# Mutating a nanobody against a Streptosporangiales peptidase domain

The target was the peptidase S24/S26A/S26B/S26C domain-containing protein from Streptosporangiales.

Target sequence: MRAVEVTGESMLPALRPGDWLLVRSGARIVPGSVVVARHPHRDLLIVKRAVRHEADGWWLESDNQRAAGRQDSWDFGAVPDALIVGRVVLRYWPKPSLRLGPP

Starting nanobody, numbered sequentially along the chain: EVQLVESGGRLVRTGGSLRLSCAASGRSISTYAMGWFRQAPGKEREVVAAINPDGSDAWHADFVKGRFTISRDNAKNTVYLQMNSLKPEDTAVYYCAAISPRPSLDDDGVYWGQGTQVTVSS

Structure prediction before any mutation:
């Protein structure tokens, strides 16, 4: 398991900049999971919601489509399984929660 | 570096109660979020409960809500899990974890205990 900080607004309102997430590598991903992945074209990590598994990877979407500079699978297509870092299992800071919207 | 040692796991009958302890050493846990996790054979490790550094806010998984309570005593550098109304499905190894909210000085930001076995017989 590893800790990851949320740095953008693409997962509002469920996750806010400054939230800290506990991420399990190798975890089973299902539709609705929040995942951390490597961006397909840039050297950075992204936090997105897994929507569906396709032949070439997971279709990932931002919860907040109005976030400035957001990119998800609408921009770069399905994300290969090899780029998935893990499933978010808990927001532990500023307070613990597993309710990672949407309801 | 923080070191965690769980204790209190044992065999208990369905409907029984058990209190797990997690003693920390090496550093104060007062700045760490703390959690209890469990892993049954053939299953993924899952979060059971978590508590913020000063103990003012705690979260419990739905499958234990109303039955288990996480607490902490920062003066004793210790975290607890009170387990009531135990069911056979609660049988697992229970792990304590210390999670740094600001891991810039820590490698992973997460420290694990070795685990304590809880077995609930029918």
């Amino acid at each position: 398991m590893r800790a990851v900080e949320v740095t953008g607004e693409s997962m509002l309102p469920a996750l806010r900049p400054g939230d800290w997430l506990l991420v399990r590598s190798g975890a089973r991903i299902v539709p609705g999971s929040v995942v951390v992945a490597r961006h397909p074209h840039r050297d950075l990590l992204i936090v997105k919601r897994a929507v569906r598994h396709e032949a070439d990877g997971w279709w990932l979407e931002s919860d907040n489509q109005r976030a400035a500079g957001r990119q998800d699978s609408w921009d770069f297509g399905a994300v290969p399984d090899a780029l998935i870092v893990g499933r978010v299992v808990l927001r532990y800071w500023p307070k613990p929660s597993l309710r990672l919207g949407p309801p | 570096e923080v070191q965690l040692v769980e204790s209190g796991g044992r065999l208990v009958r369905t409907g029984g109660s058990l209190r797990l302890s997690c003693a920390a050493s090496g550093r104060s846990i007062s700045t760490y979020a703390m959690g209890w996790f469990r892993q049954a054979p053939g299953k993924e490790r899952e979060v059971v409960a978590a508590i913020n550094p000063d103990g003012s806010d705690a979260w419990h998984a739905d499958f234990v809500k109303g039955r288990f309570t996480i607490s902490r005593d920062n003066a004793k550098n210790t975290v607890y899990l009170q387990m009531n109304s135990l069911k056979p499905e609660d049988t697992a190894v229970y792990y304590c974890a210390a999670i740094s909210p600001r891991p810039s000085l820590d490698d992973d930001g997460v420290y694990w205990g070795q685990g304590t076995q809880v077995t609930v017989s029918s």

Nothing was measured in the lab: a structure prediction model supplied the structures, and its assessment of each interface decided the outcomes.

## Step 1: S104R

The CDR3 mutation S104R left predicted binding about the same. Neither serine nor the much longer arginine made a lasting contact with the target, so the added charge apparently had no partner. The starting design was retained.

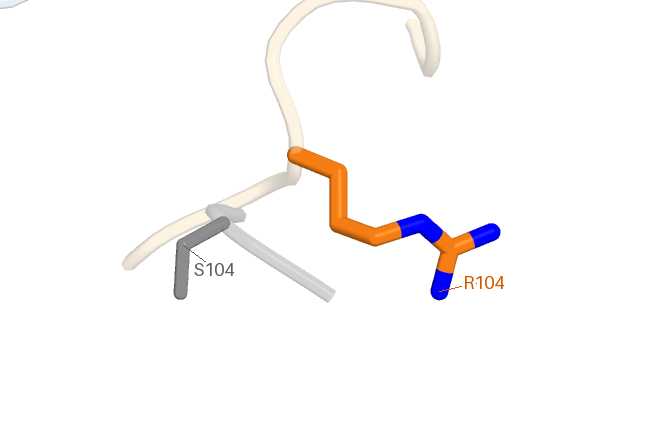
S104R, with the old side chain in gray and the new one in orange; target residues, blue in these close-ups, are too distant to appear here. Here and below, any dashes link polar atoms that lie close in one sampled model; only those that persist from model to model count as bonds in the text.

## Step 2: R102D

With R102D, also in CDR3, the nanobody was predicted to bind more weakly, and the mutation was dropped. The arginine had no persistent target contact, yet the aspartate variant could not be placed reliably on the target. Reversing the charge may have disturbed the loop or its electrostatics, but the contacts offered no explanation.

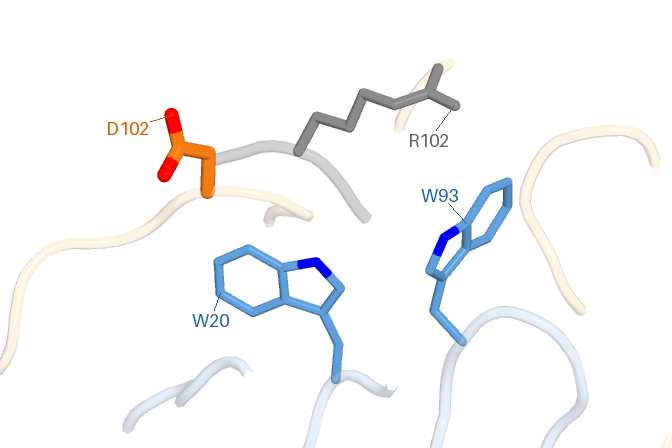
R102D, shown with target W20 and W93.

## Step 3: P53A

P53A in CDR2 scored about level with the starting design and was not kept. The proline had rested against target W93, whereas alanine made no steady contact, and the salt bridge from binder D57 to target K95 disappeared too. Neither interaction seemed to contribute much in this design.

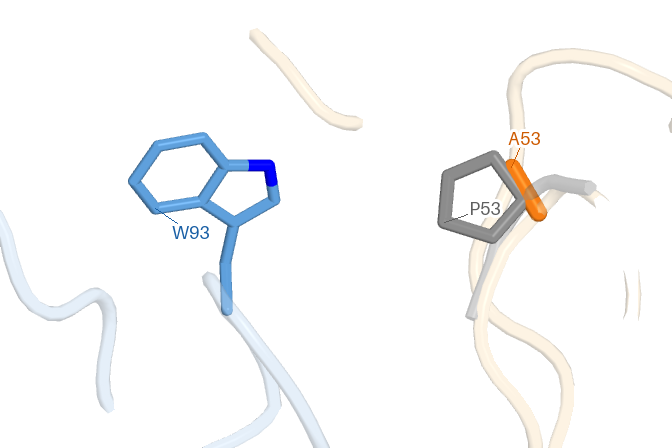
P53A beside target W93.

## Step 4: P103T

Mutating CDR3 with P103T was computed to be unfavorable, so the proline stayed. It had packed against target W20, and with threonine the binding geometry became uncertain. Proline both restricts the backbone and offers a nonpolar face to an aromatic ring, and either property could have mattered here.

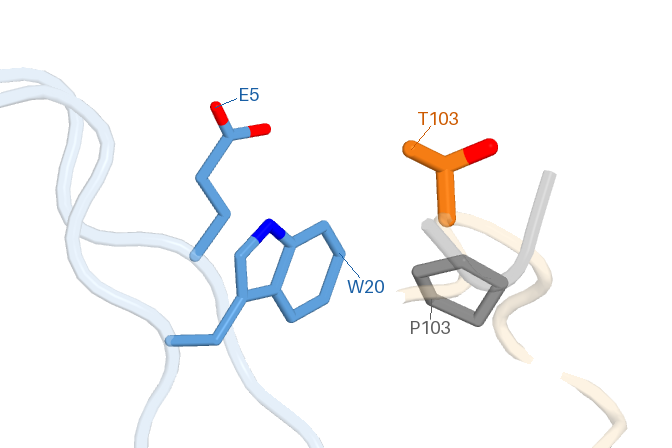
P103T with target E5 and W20.

## Step 5: A50D and W59M

Together, the CDR2 mutations A50D and W59M made little difference to predicted binding, and neither was carried forward. Aspartate kept the alanine's contact with target P96 and also reached L90. Methionine held on to target P96, S97 and L98 but gave up L90. Meanwhile, binder V47 picked up target V89 and L90, and binder D57 lost its salt bridge to target K95. The gains and losses may simply have offset each other.

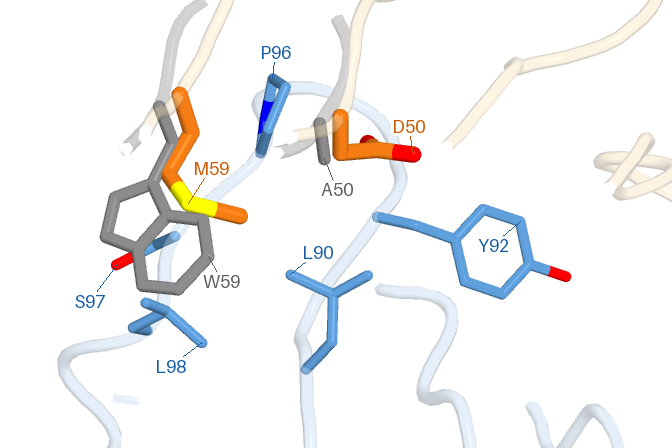
A50D and W59M among target L90, Y92, P96, S97 and L98.

## Step 6: D57F and S100R

The variant with D57F in CDR2 and S100R in CDR3 was expected to bind about as well as the starting design, which stayed in place. Phenylalanine traded the salt bridge to target K95 for packing against both K95 and P96. Arginine preserved the hydrogen bond from position 100 to target Y92, understandably, since that bond used the binder's backbone. Binder I99 also reached target L22, and binder P103 reached target V4, without a net benefit.

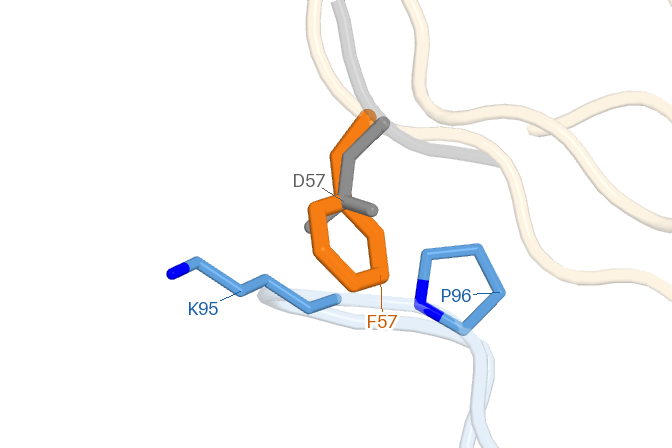
D57F next to target K95 and P96.

## Step 7: S104R and D106G

Pairing S104R with D106G was computed to be roughly neutral, and the pair was set aside. These CDR3 positions formed no stable contacts with the target before or after mutation. That probably explained why they tolerated a sizeable shift in charge.

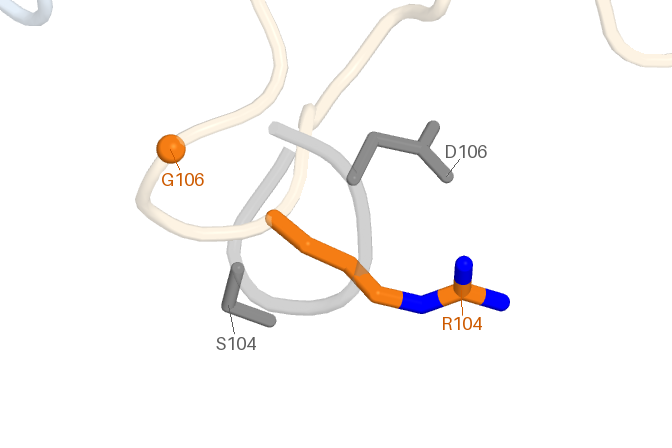
S104R and D106G, with no target residue near enough to be drawn.

## Step 8: N52V

N52V in CDR2 was predicted to diminish binding and was discarded. The asparagine only grazed target P94 and P96, but with valine the model found no convincing arrangement of the complex. Such light contacts did not account for the loss. The small polar side chain may instead have supported the shape of the CDR2 turn.

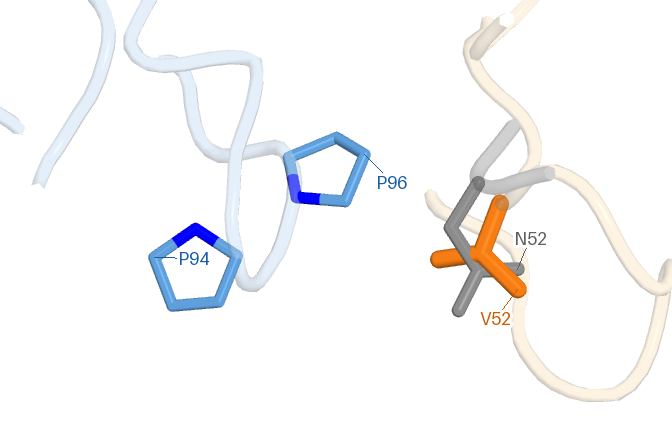
N52V near target P94 and P96.

## Step 9: P101M and P103I

The double mutant P101M and P103I scored below the starting design, so both CDR3 prolines remained. Binder P101 had made a backbone hydrogen bond to target W20 and leaned on target W93, while binder P103 lay against W20. The variant had no dependable placement. Larger hydrophobic side chains apparently could not stand in for this pair of rings, although the separate effects were unresolved.

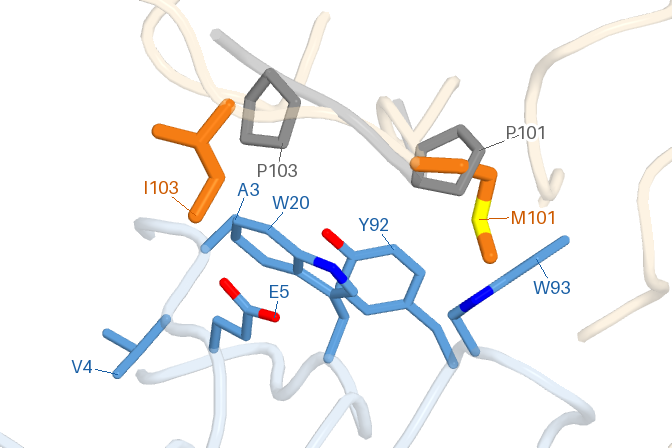
P101M and P103I laid onto the earlier design's pose, with target residues including W20, Y92 and W93.

## Step 10: A50G and W59Y

A nanobody carrying A50G and W59Y was expected to be a weaker binder and was not pursued. Binder A50 had touched target P96, and binder W59 had spread over target L90, P96, S97 and L98. The mutant complex was too uncertain for its contacts to be read. Shrinking both side chains, or loosening the backbone with glycine, might have been responsible.

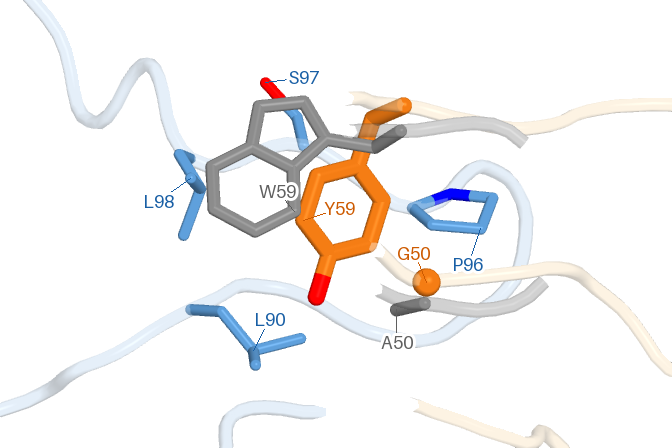
A50G and W59Y with target L90, P96, S97 and L98.

## Step 11: N52Y

N52Y was computed to be unfavorable, leaving the starting sequence as the best design so far. Where asparagine had brushed target P94 and P96, tyrosine gave no well-defined complex. Since both a compact branched residue and a large aromatic one had fared worse, the position seemed to depend on something particular to asparagine, perhaps its polarity or backbone preferences.

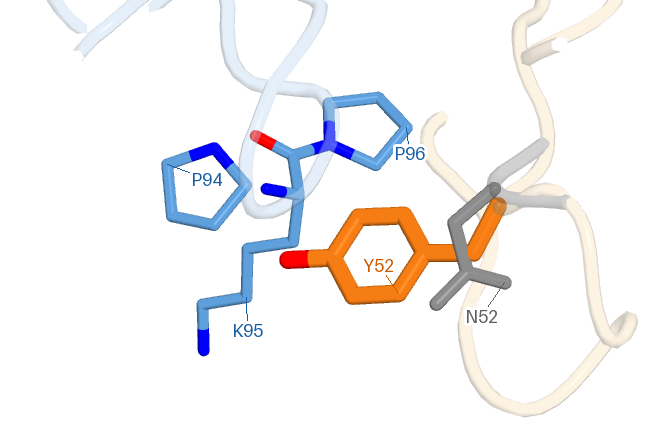
N52Y superimposed on the earlier design's pose, beside target K95 and the flanking P94 and P96.

## Step 12: W59R

W59R on its own was predicted to boost binding, and this variant became the best design so far. Arginine touched only target P96, giving up the tryptophan's contacts with L90, S97 and L98. Around it, binder A50 moved from target P96 to L90, and binder V47 gained target V89. Binder D57 gained target P96 while losing its salt bridge to K95.

Removing the bulky ring may have let the neighbors settle more comfortably. That could only be part of the story, because methionine and tyrosine had brought no gain, although each had come with a mutation at position 50.

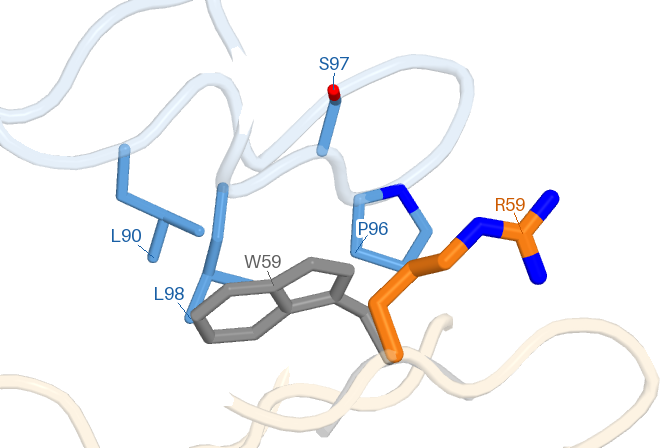
W59R against target L90, P96, S97 and L98.

## Step 13: I99L

Adding I99L in CDR3 gave a nanobody predicted to bind more tightly, and it was carried forward with W59R. Isoleucine had packed against target Y92, whereas leucine engaged both Y92 and L22. Binder V47 also gained target L90. The two isomers are equally large and similarly hydrophobic, so the benefit probably came from shape, with leucine's more distant branch point better suited to this nonpolar patch.

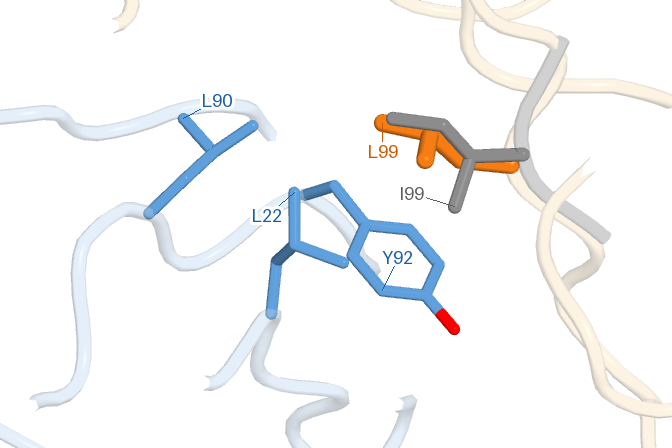
I99L with target L22, L90 and Y92.

## Step 14: P53W and D107P

The combination of P53W in CDR2 and D107P in CDR3 scored above the best design so far, and both mutations were kept. Tryptophan lay against target W93, as the proline had, and binder P101 now also packed against target W20. Position 107 had no consistent target contact with either residue. A broader aromatic surface on W93 was one plausible cause and a stiffer CDR3 another, but neither mutation was tested alone.

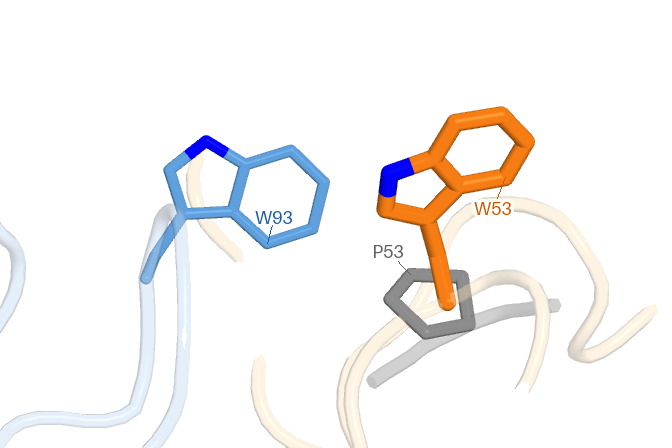
P53W alongside target W93.

## Step 15: S100K and G109F

Introducing S100K and G109F into CDR3 was predicted to diminish binding, and neither was retained. Lysine maintained the backbone hydrogen bond to target Y92. Glycine 109 had only skimmed target A3 and Y92, and phenylalanine packed against A3, but binder F37 and R45 both lost contact with target M1. The new ring may have displaced the target's N-terminus from the framework, though a cost from the lysine could not be excluded.

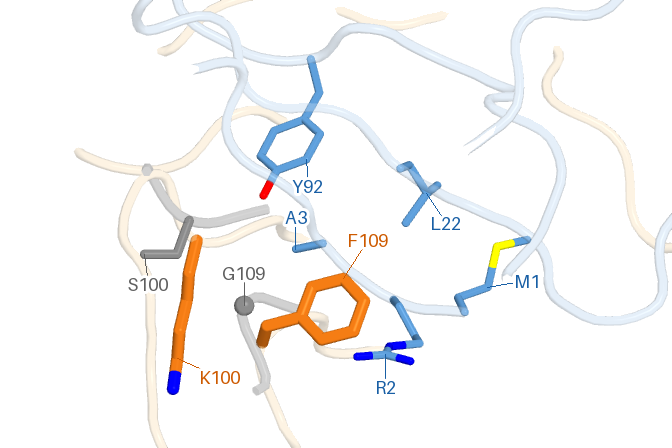
S100K and G109F with target M1, R2, A3, L22 and Y92.

## Step 16: L99I

The reversion L99I scored far below the best design so far, so leucine stayed. In this background isoleucine still touched both target L22 and Y92, so merely reaching them was evidently insufficient. Binder R45 lost target M1 and binder P101 lost its packing against target W20, while binder P103 gained target A3. Taken with step 13, this suggested that branching next to the backbone fitted less well here and shifted contacts elsewhere.

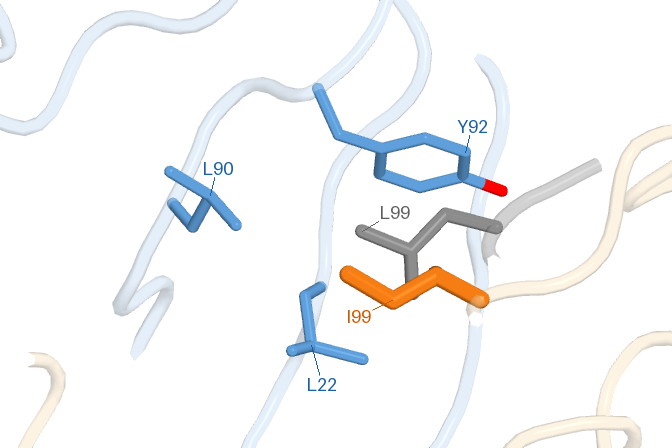
L99I amid target L22, L90 and Y92.

## Step 17: P101A

P101A left the expected binding essentially unchanged and was not adopted. Alanine still packed against target W20 and W93, although the backbone hydrogen bond to W20 was lost, and binder W53 gained target P94. A small nonpolar side chain therefore seemed sufficient. This hinted that the loss in step 9 had come from methionine's bulk or from the mutation at 103, though the background had changed since then.

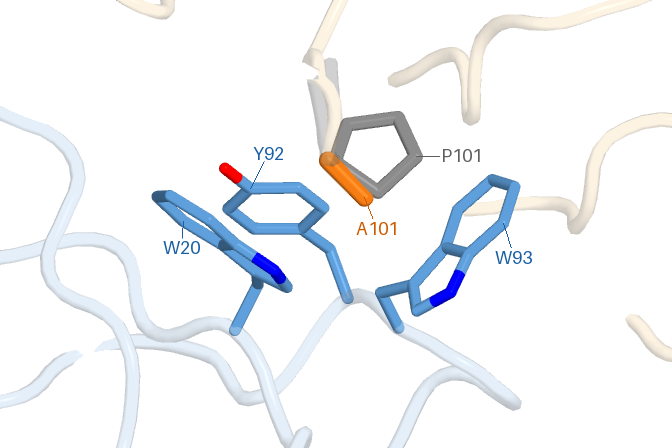
P101A with target W20, Y92 and W93.

## Step 18: A33N and P103G

With A33N in CDR1 and P103G in CDR3, the nanobody was expected to be a much weaker binder, and the pair was rejected. Asparagine exchanged the alanine's packing against target Y92 for hydrogen bonds to the backbone of Y92 and P94, plus contact with W93. Glycine no longer touched target W20. Binder W53 also came away from target W93, and binder D57 from target K95 and P96.

The new hydrogen bonds apparently did not repay the lost packing. Removing P103 was a likely contributor given step 4, but asparagine might also have pushed CDR2 away from the target.

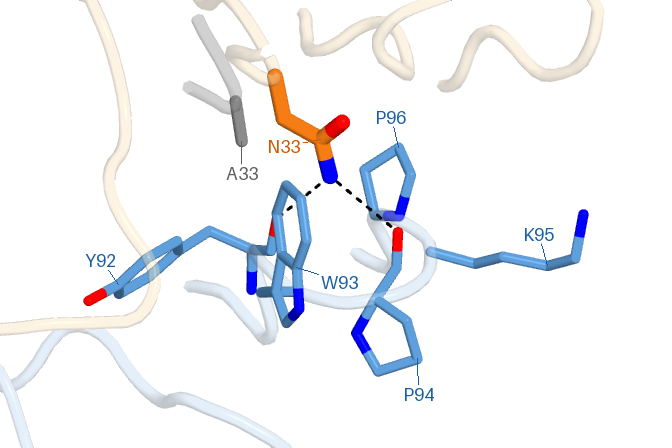
A33N beside target Y92, W93, P94, K95 and P96.

## The resulting design

The best design overall came from step 14 and carried P53W, W59R, I99L and D107P. It was predicted to bind far more tightly than the starting nanobody, with a confidently modelled interface.

Final sequence: EVQLVESGGRLVRTGGSLRLSCAASGRSISTYAMGWFRQAPGKEREVVAAINWDGSDARHADFVKGRFTISRDNAKNTVYLQMNSLKPEDTAVYYCAALSPRPSLDPDGVYWGQGTQVTVSS

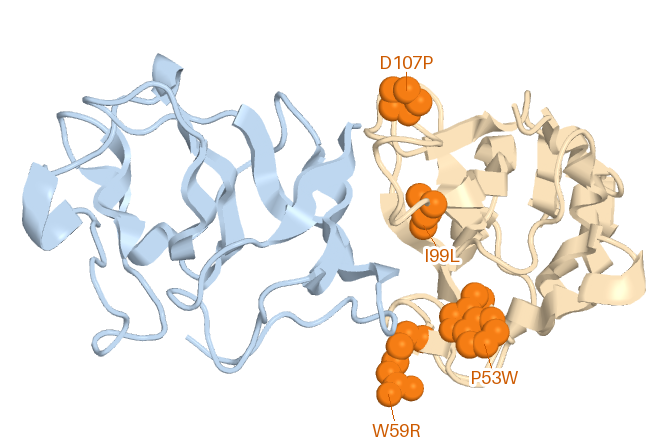
The whole final complex, with the target in pale blue, the binder in pale orange and the side chains that differ from the start as orange spheres.

## What this target wants from a binder

The predictions favored a CDR3 closely fitted to the target's nonpolar strand residues W20, L22, Y92 and W93. The clearest preference was for leucine over isoleucine at binder position 99, against target L22 and Y92. Proline was favored at 103, against target W20, as every variant lacking it scored lower. Binder position 101 accepted proline or alanine, while position 100 bonded to target Y92 through its backbone.

In CDR2, the predictions favored arginine over tryptophan at 59, beside target P96, and asparagine at 52. Tryptophan at 53, against target W93, was favored jointly with proline at 107. The framework completed the modelled interface: binder F37, R45 and W112 gathered around target M1, and binder V47 met target V89, L90 and L98. Binder E44 and D62 formed salt bridges with target R24 and R99, respectively. None of these framework positions was mutated, so their preferences remained untested.

The predictions argued against valine or tyrosine at binder position 52 and aspartate at 102, even though the original residues had little contact with the target. They also disfavored the pairs A50G with W59Y, P101M with P103I, S100K with G109F, and A33N with P103G. In the latter two, new contacts came at the expense of established packing, which on this target appeared to be the more valuable thing to preserve.